# Mutational analysis of a nanobody against an Alicyclobacillus thioesterase domain-containing protein

The site on this Alicyclobacillus thioesterase domain-containing protein poses a mixed chemical problem. Its strands place leucines and a methionine among glutamines and residues of both charges, next to an acidic loop. A binder must cover the nonpolar surface while accommodating the polar groups around it.

Target sequence: MRFILQPLDQFLGFQYQRLSSARVLILLQLKPIHFNSVGVVHGGIISTMVDVAMSNLVEADENGVQRAVTTDLHTTFVTGATGEMLAAEASIVKQGRRLMYAECEVRNDQDQLVARSVGTFFMKQTE

Starting nanobody (VHH): DVQLVESGGGLVQPGGSLRLSCAASESIRNIYLMAWYRQGPGEQRELVAVIRISGRRDYADSVKGRFTISRDNAKNMVYLLMSNLRPEDTAVYYCNRLLGEPWGQGTQVTVSS

Structure prediction before any mutation:
Amino acid sequence: MRFILQPLDQFLGFQYQRLSSARVLILLQLKPIHFNSVGVVHGGIISTMVDVAMSNLVEADENGVQRAVTTDLHTTFVTGATGEMLAAEASIVKQGRRLMYAECEVRNDQDQLVARSVGTFFMKQTE
Amino acid sequence: DVQLVESGGGLVQPGGSLRLSCAASESIRNIYLMAWYRQGPGEQRELVAVIRISGRRDYADSVKGRFTISRDNAKNMVYLLMSNLRPEDTAVYYCNRLLGEPWGQGTQVTVSS
């Protein structure tokens, strides 16, 4: 199943792995640019990770263009993230014809939970 | 660079079992995710199983329920126990960290009557 092709992911350093038809993993090796002023990973980076992870639950088209768009995203930051790496694991909760409900957990390099997210995605249709 | 040596492959009948081993040249204790991949003739290398530093596992749909991945951090070993083997499991099997390089030589598994 194809991943979405977009420059932001490359710039941030995201690496993708499809774990199953309903599960996607995003890995990020942490670099200084990912950290906020208090020394933990910027919440915006984590929010981008979860959005990318959940968006890739829907296979991209032949040109790497996403077939669903985010309609809402809610992220709970459980603890400040530090260390060498983050992993975002996204799963389909419910796949409808027009809407997909998804969830994502972000964990550090010790597999400890740092954030949880839920999102709703609107399925684009060819008319 | 971590060197990886896969072993335990062979010729087996359909329905048979094999245990593959992967020896790492350096500690895997701090490697977040170790994985087994396979590559059939003329195919791209595909993910088969993953095991995280915590011991949490995931499997490709095609092998779920038949294969079990494990890791022994003290021995720097990763294992793949394969059960109820089918002809379509025929491939060269490789271990690595997720998206890692370099690759080992792999170990050939052939399932045929």

Nothing here is measured: all structures and effects on binding are computed. Numbering is sequential along each chain and follows no antibody scheme. Each round mutates the reference, meaning the best binder design so far.

Round 1. Introducing I53H into CDR2 is predicted to decrease affinity sharply. Binder Ile53 rests against target Gln110, whereas the histidine variant cannot be placed reliably on the target. A polar ring may be a poor substitute for the branched hydrocarbon, and the starting design remains the reference.

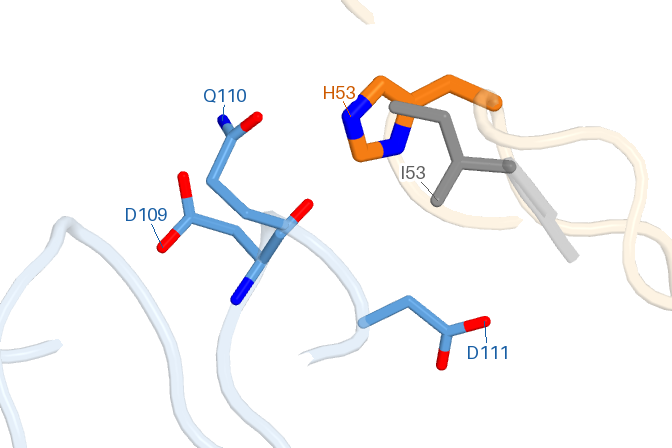
I53H beside target Asp109, Gln110 and Asp111, with the old side chain gray, the new one orange and target residues blue. The close-ups each come from a single predicted structure, whose polar contacts are dashed; some don't hold up in repeat predictions, and the text doesn't count them.

Round 2. The modelled interface for Y32M, I53E and R56K is likely far worse than that of the reference. No dependable binding mode emerges, and the set is dropped. Binder Tyr32 had covered target Leu27, Met85 and Ala87, while binder Arg56 paired with target Glu89 and Asp111. Disturbing either could matter, as could adding a carboxylate near the acidic loop.

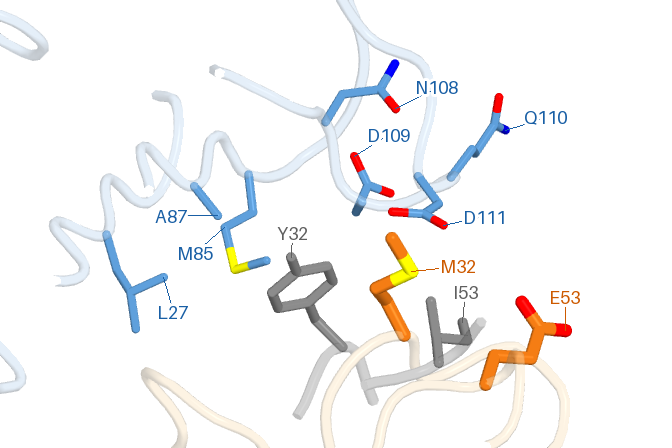
Y32M and I53E with target Leu27, Met85, Gln110 and Asp111.

Round 3. For the D58Q and L98V variant, binding is expected to match the reference, which stays in place. Binder Gln58 gives up a salt bridge to target Arg23 but also removes a negative charge near target Glu89, so the effects may cancel. Binder Val98 keeps target Gln17 and loses Leu27, which binder Leu33 now touches.

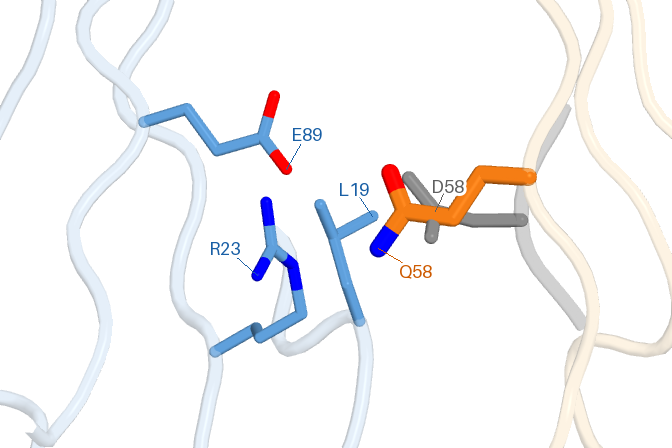
D58Q with target Leu19, Arg23 and Glu89.

Round 4. Once I53L is in the sequence, predicted affinity is lower. The leucine loses contact with target Gln110 and only grazes Asp109, while binder Tyr32 leaves target Ala87. Because the two side chains are isomers, shape probably matters here beyond hydrophobicity. Isoleucine is retained.

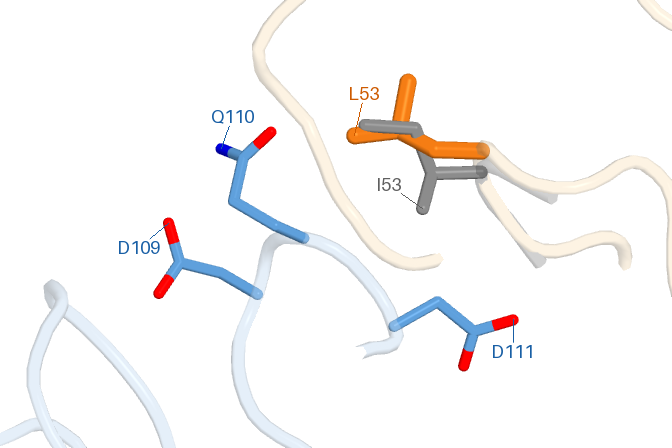
I53L beside target Asp109, Gln110 and Asp111.

Round 5. The R52L and D58R variant shows reduced computed binding and is set aside. The salt bridge to target Glu89 passes from binder position 52 to Arg58, which also lies near positively charged target Arg23. Binder Leu52 finds no lasting partner, and binder Tyr32 loses its hydrogen bond to target Asp111. Neither mutation can be blamed alone.

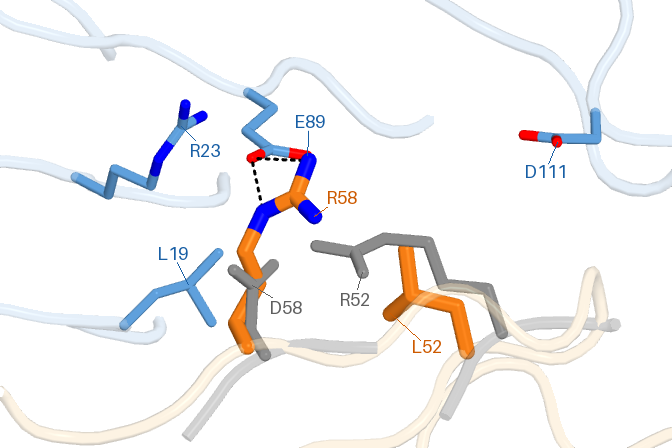
D58R and R52L with target Leu19, Arg23, Glu89 and Asp111.

Round 6. Introducing L98I into CDR3 leaves predicted affinity about unchanged. Both isomers lie against target Gln17 and Leu27, suggesting that this position tolerates a shift in branching. The reference keeps leucine.

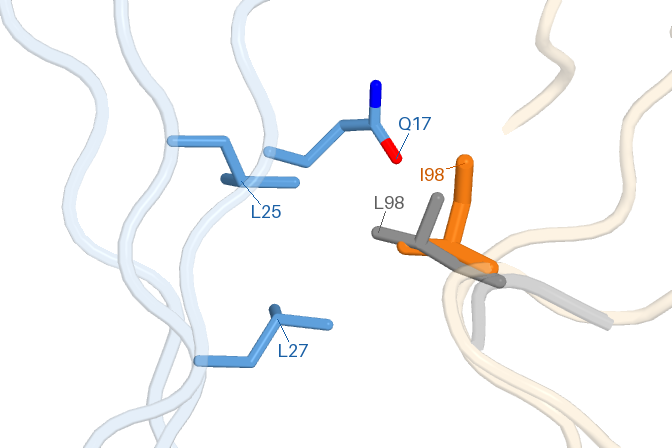
L98I with target Gln17, Leu25 and Leu27.

Round 7. The modelled interface for Y32H, in CDR1, is likely better than that of the reference, and the mutation is carried forward. Histidine keeps contact with target Met85 and Asp109 and trades a hydrogen bond to target Asp111 for one to the Asn108 backbone. Binder Leu33 gains target Leu27, and binder Tyr37 hydrogen-bonds to target Gln17. A shorter side chain may let these neighbours settle closer.

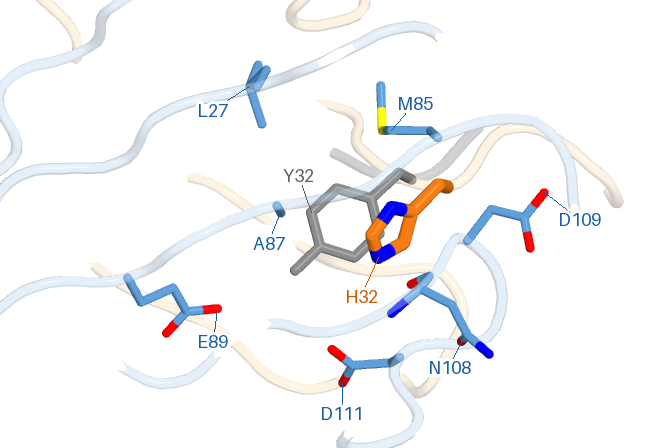
Y32H with target Leu27, Met85, Asn108, Asp109 and Asp111.

Round 8. For the R52K and D58Y variant, binding is expected to be much weaker. In the reference, binder Arg52 pairs with target Glu89 and binder Asp58 with target Arg23. The variant has no reliable placement, possibly because both salt bridges are disturbed together, and it is discarded.

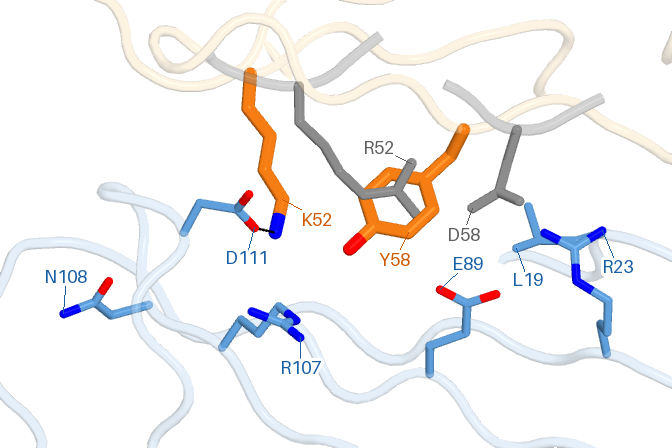
R52K and D58Y with target Leu19, Arg23, Glu89 and Asp111.

Round 9. With I53H and L99V in the sequence, predicted affinity is far lower, and neither is kept. Binder Leu99 had reached target Gln15, Leu27 and Met85, but the new complex is too uncertain to interpret. Given round 1, histidine could account for the loss by itself, leaving the effect of valine unknown.

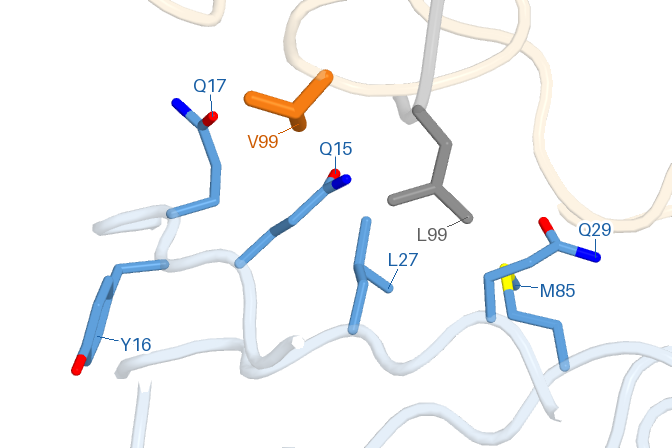
L99V with target Gln15, Leu27 and Met85.

Round 10. The R56G variant shows greatly reduced computed binding and no well-defined complex. Glycine removes the side chain that bridges target Glu89 and Asp111, and it may also loosen CDR2. The binder retains Arg56.

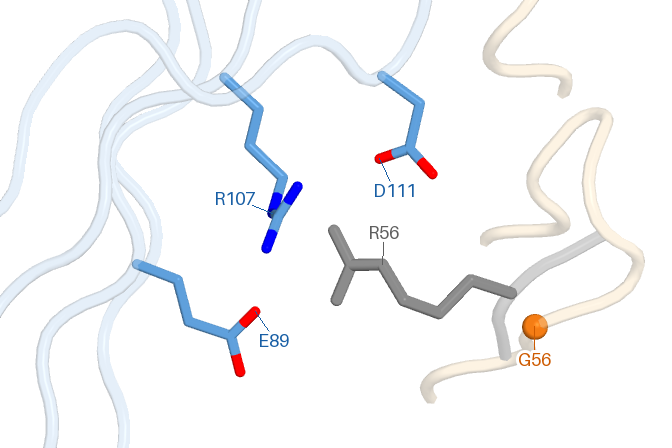
R56G with target Glu89, Arg107 and Asp111.

Round 11. Introducing I53R and L98V decreases predicted affinity, so the reference stands. Binder Arg53 only brushes target Asp109 and Gln110, while Val98 keeps target Leu27 but loses Gln17. Earlier rounds make position 53 the likelier cause, although this pair does not separate the two.

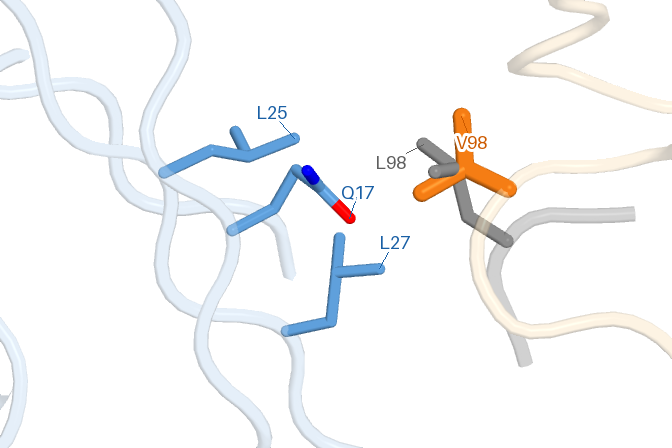
L98V with target Gln17, Leu25 and Leu27.

Round 12. The modelled interface for Y59W is likely equal to that of the reference, and the mutation is not adopted. Either ring makes only glancing contact near target Leu19, so the extra aromatic surface probably has little to cover.

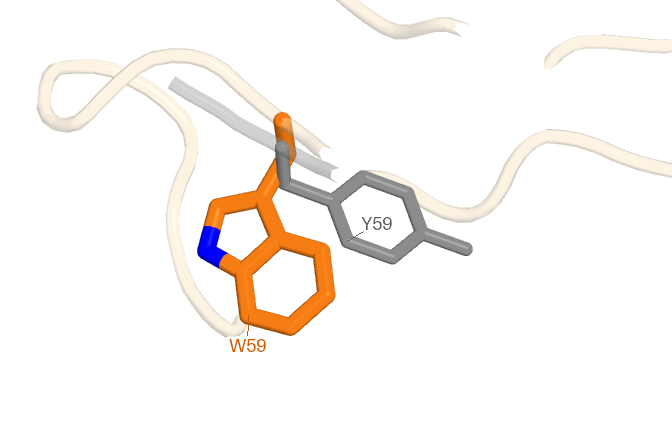
Y59W, with no target residue close enough to be drawn.

Round 13. For the H32F, L33I and D58R variant, binding is expected to be stronger, and it becomes the reference. Binder Phe32 spreads across target Met85, Ala87, Asn108, Asp109 and Asp111, while binder Ile33 largely withdraws from the surface. Binder Arg58 lies along target Leu19 and Arg23, despite the latter's like charge, and replaces binder Arg56 in pairing with target Glu89. Binder Arg52 gains a salt bridge to target Asp111. Broader packing and rearranged charge pairs may both help, but no mutation is isolated.

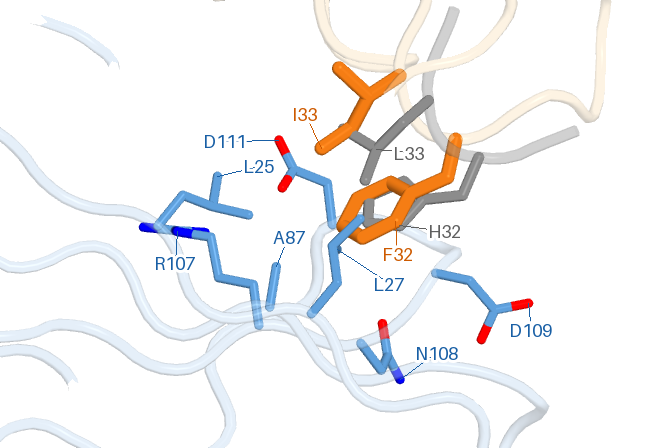
H32F and L33I with target Leu25, Leu27, Ala87, Asn108, Asp109 and Asp111.

Round 14. Once L99F is in the sequence, predicted affinity is higher, and the mutation is kept. Phenylalanine preserves the contacts with target Gln15 and Leu27 and adds target Tyr16 and Gln17. Its broad, flat ring appears to cover this strand more fully than leucine does.

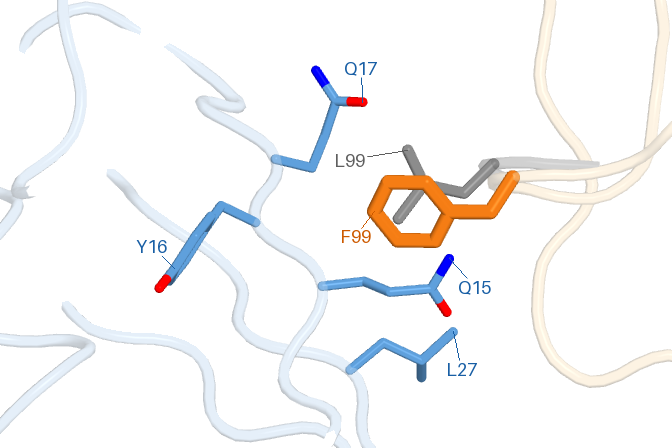
L99F with target Gln15, Tyr16, Gln17 and Leu27.

Round 15. The L98Y variant shows sharply reduced computed binding and is dropped. Binder Leu98 sits against target Gln17, whereas the tyrosine variant yields no trustworthy arrangement. Since isoleucine was tolerated earlier, the bulky phenol may simply lack room beside binder Phe99.

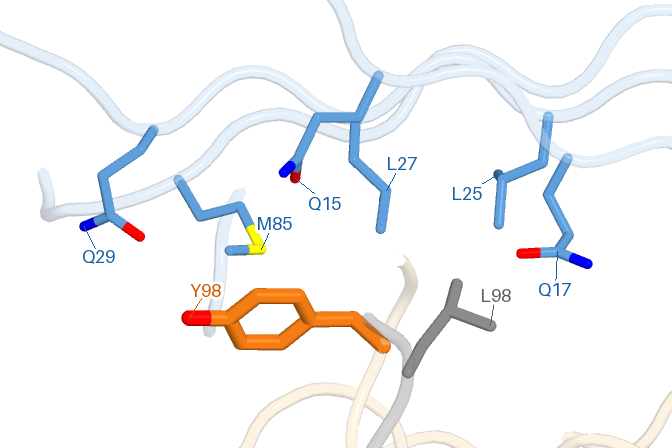
L98Y with target Gln15, Gln17, Leu25 and Leu27.

Round 16. Introducing S54D is predicted to decrease affinity steeply. Binder Ser54 hydrogen-bonds to target Asp111, and aspartate would replace that donor with a like charge. Repulsion is a plausible cause, though the variant's binding mode is unresolved. Serine stays.

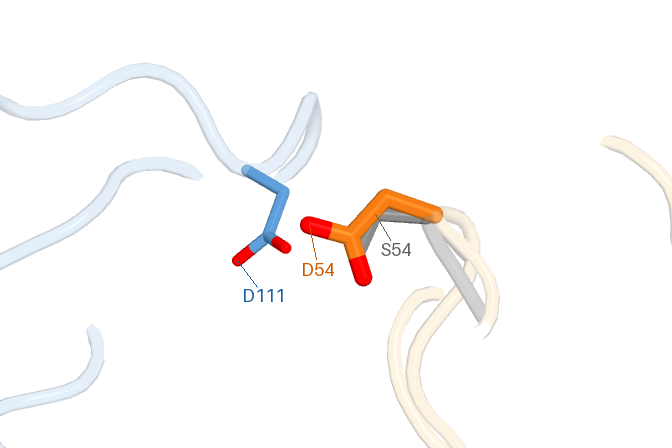
S54D near target Asp111, with the variant laid onto the earlier design's pose.

Round 17. The modelled interface for Y59R is likely on par with the reference, which is retained. Arginine, like tyrosine, merely skims target Leu19 and Ser20, again suggesting a peripheral position.

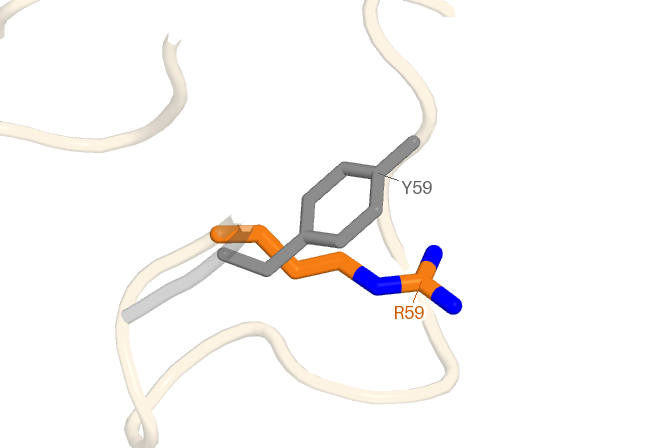
Y59R, with no target residue near enough to be drawn.

Round 18. For the N30R and R52Y variant, binding is expected to be stronger, and both mutations are carried forward. Binder Tyr52 hydrogen-bonds to target Glu89 and rests on Asp111, giving up two salt bridges but removing a positive charge near target Arg107. Binder Arg56 regains its pairing with target Glu89. Binder position 30 has no persistent contact before or after, so tyrosine is the likelier contributor, though it is not tested alone.

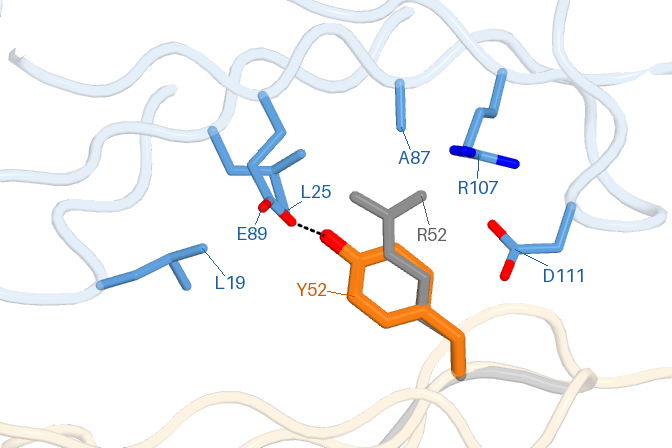
R52Y with target Glu89, Arg107 and Asp111.

Round 19. With I53Y and R58Y in the sequence, predicted affinity is much lower, and the pair is rejected. Binder Tyr53 loses the contact with target Gln110, and binder Tyr58 offers target Glu89 a hydrogen bond in place of a salt bridge. Binder Phe32 and Tyr52 also leave target Asp111, suggesting a looser fit along the loop.

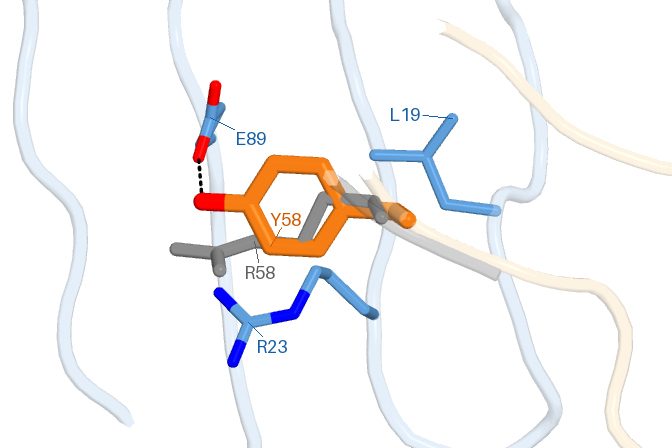
R58Y with target Leu19, Arg23 and Glu89.

The best design overall comes from round 18. It differs from the start by N30R, Y32F, L33I, R52Y, D58R and L99F, and is predicted to bind far better, through a confidently modelled interface.

Final sequence: DVQLVESGGGLVQPGGSLRLSCAASESIRRIFIMAWYRQGPGEQRELVAVIYISGRRRYADSVKGRFTISRDNAKNMVYLLMSNLRPEDTAVYYCNRLFGEPWGQGTQVTVSS

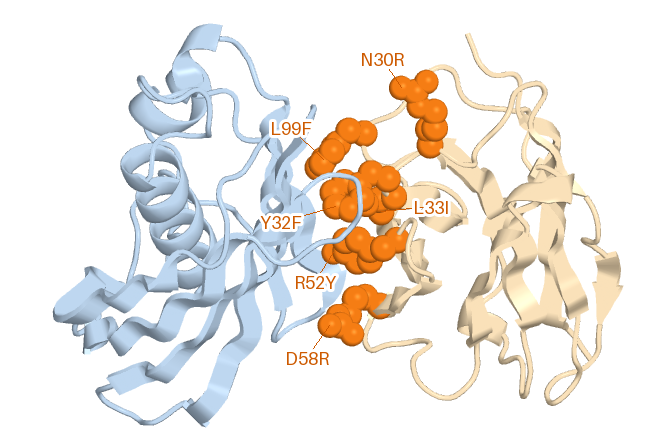
The final complex, with the target pale blue, the binder pale orange and side chains that differ from the start as orange spheres.

The predictions favor a binder that covers this target's strands with aromatic and aliphatic side chains. Binder Phe32 spans target Leu27, Met85, Ala87 and the adjoining loop, and binder Phe99 covers target Gln15 to Gln17. A moderate aliphatic residue suits binder position 98, where tyrosine is best avoided. Binder Leu47 and Val50 meet target Leu19, and binder Asp61 hydrogen-bonds to target Ser21, although these three positions are not varied.

Around target Glu89 and Asp111, the predictions favor hydrogen-bond donors and well-placed positive charge, supplied by binder Tyr52, Ser54, Arg56 and Arg58. The choices at 52 and 58 rest only on combined mutations, whereas single mutations argue against aspartate at 54 and glycine at 56. Binder position 59 appears to offer little. Binder position 53 is best left as isoleucine against target Gln110, since every variant that replaces it, even with leucine, is predicted to bind more weakly.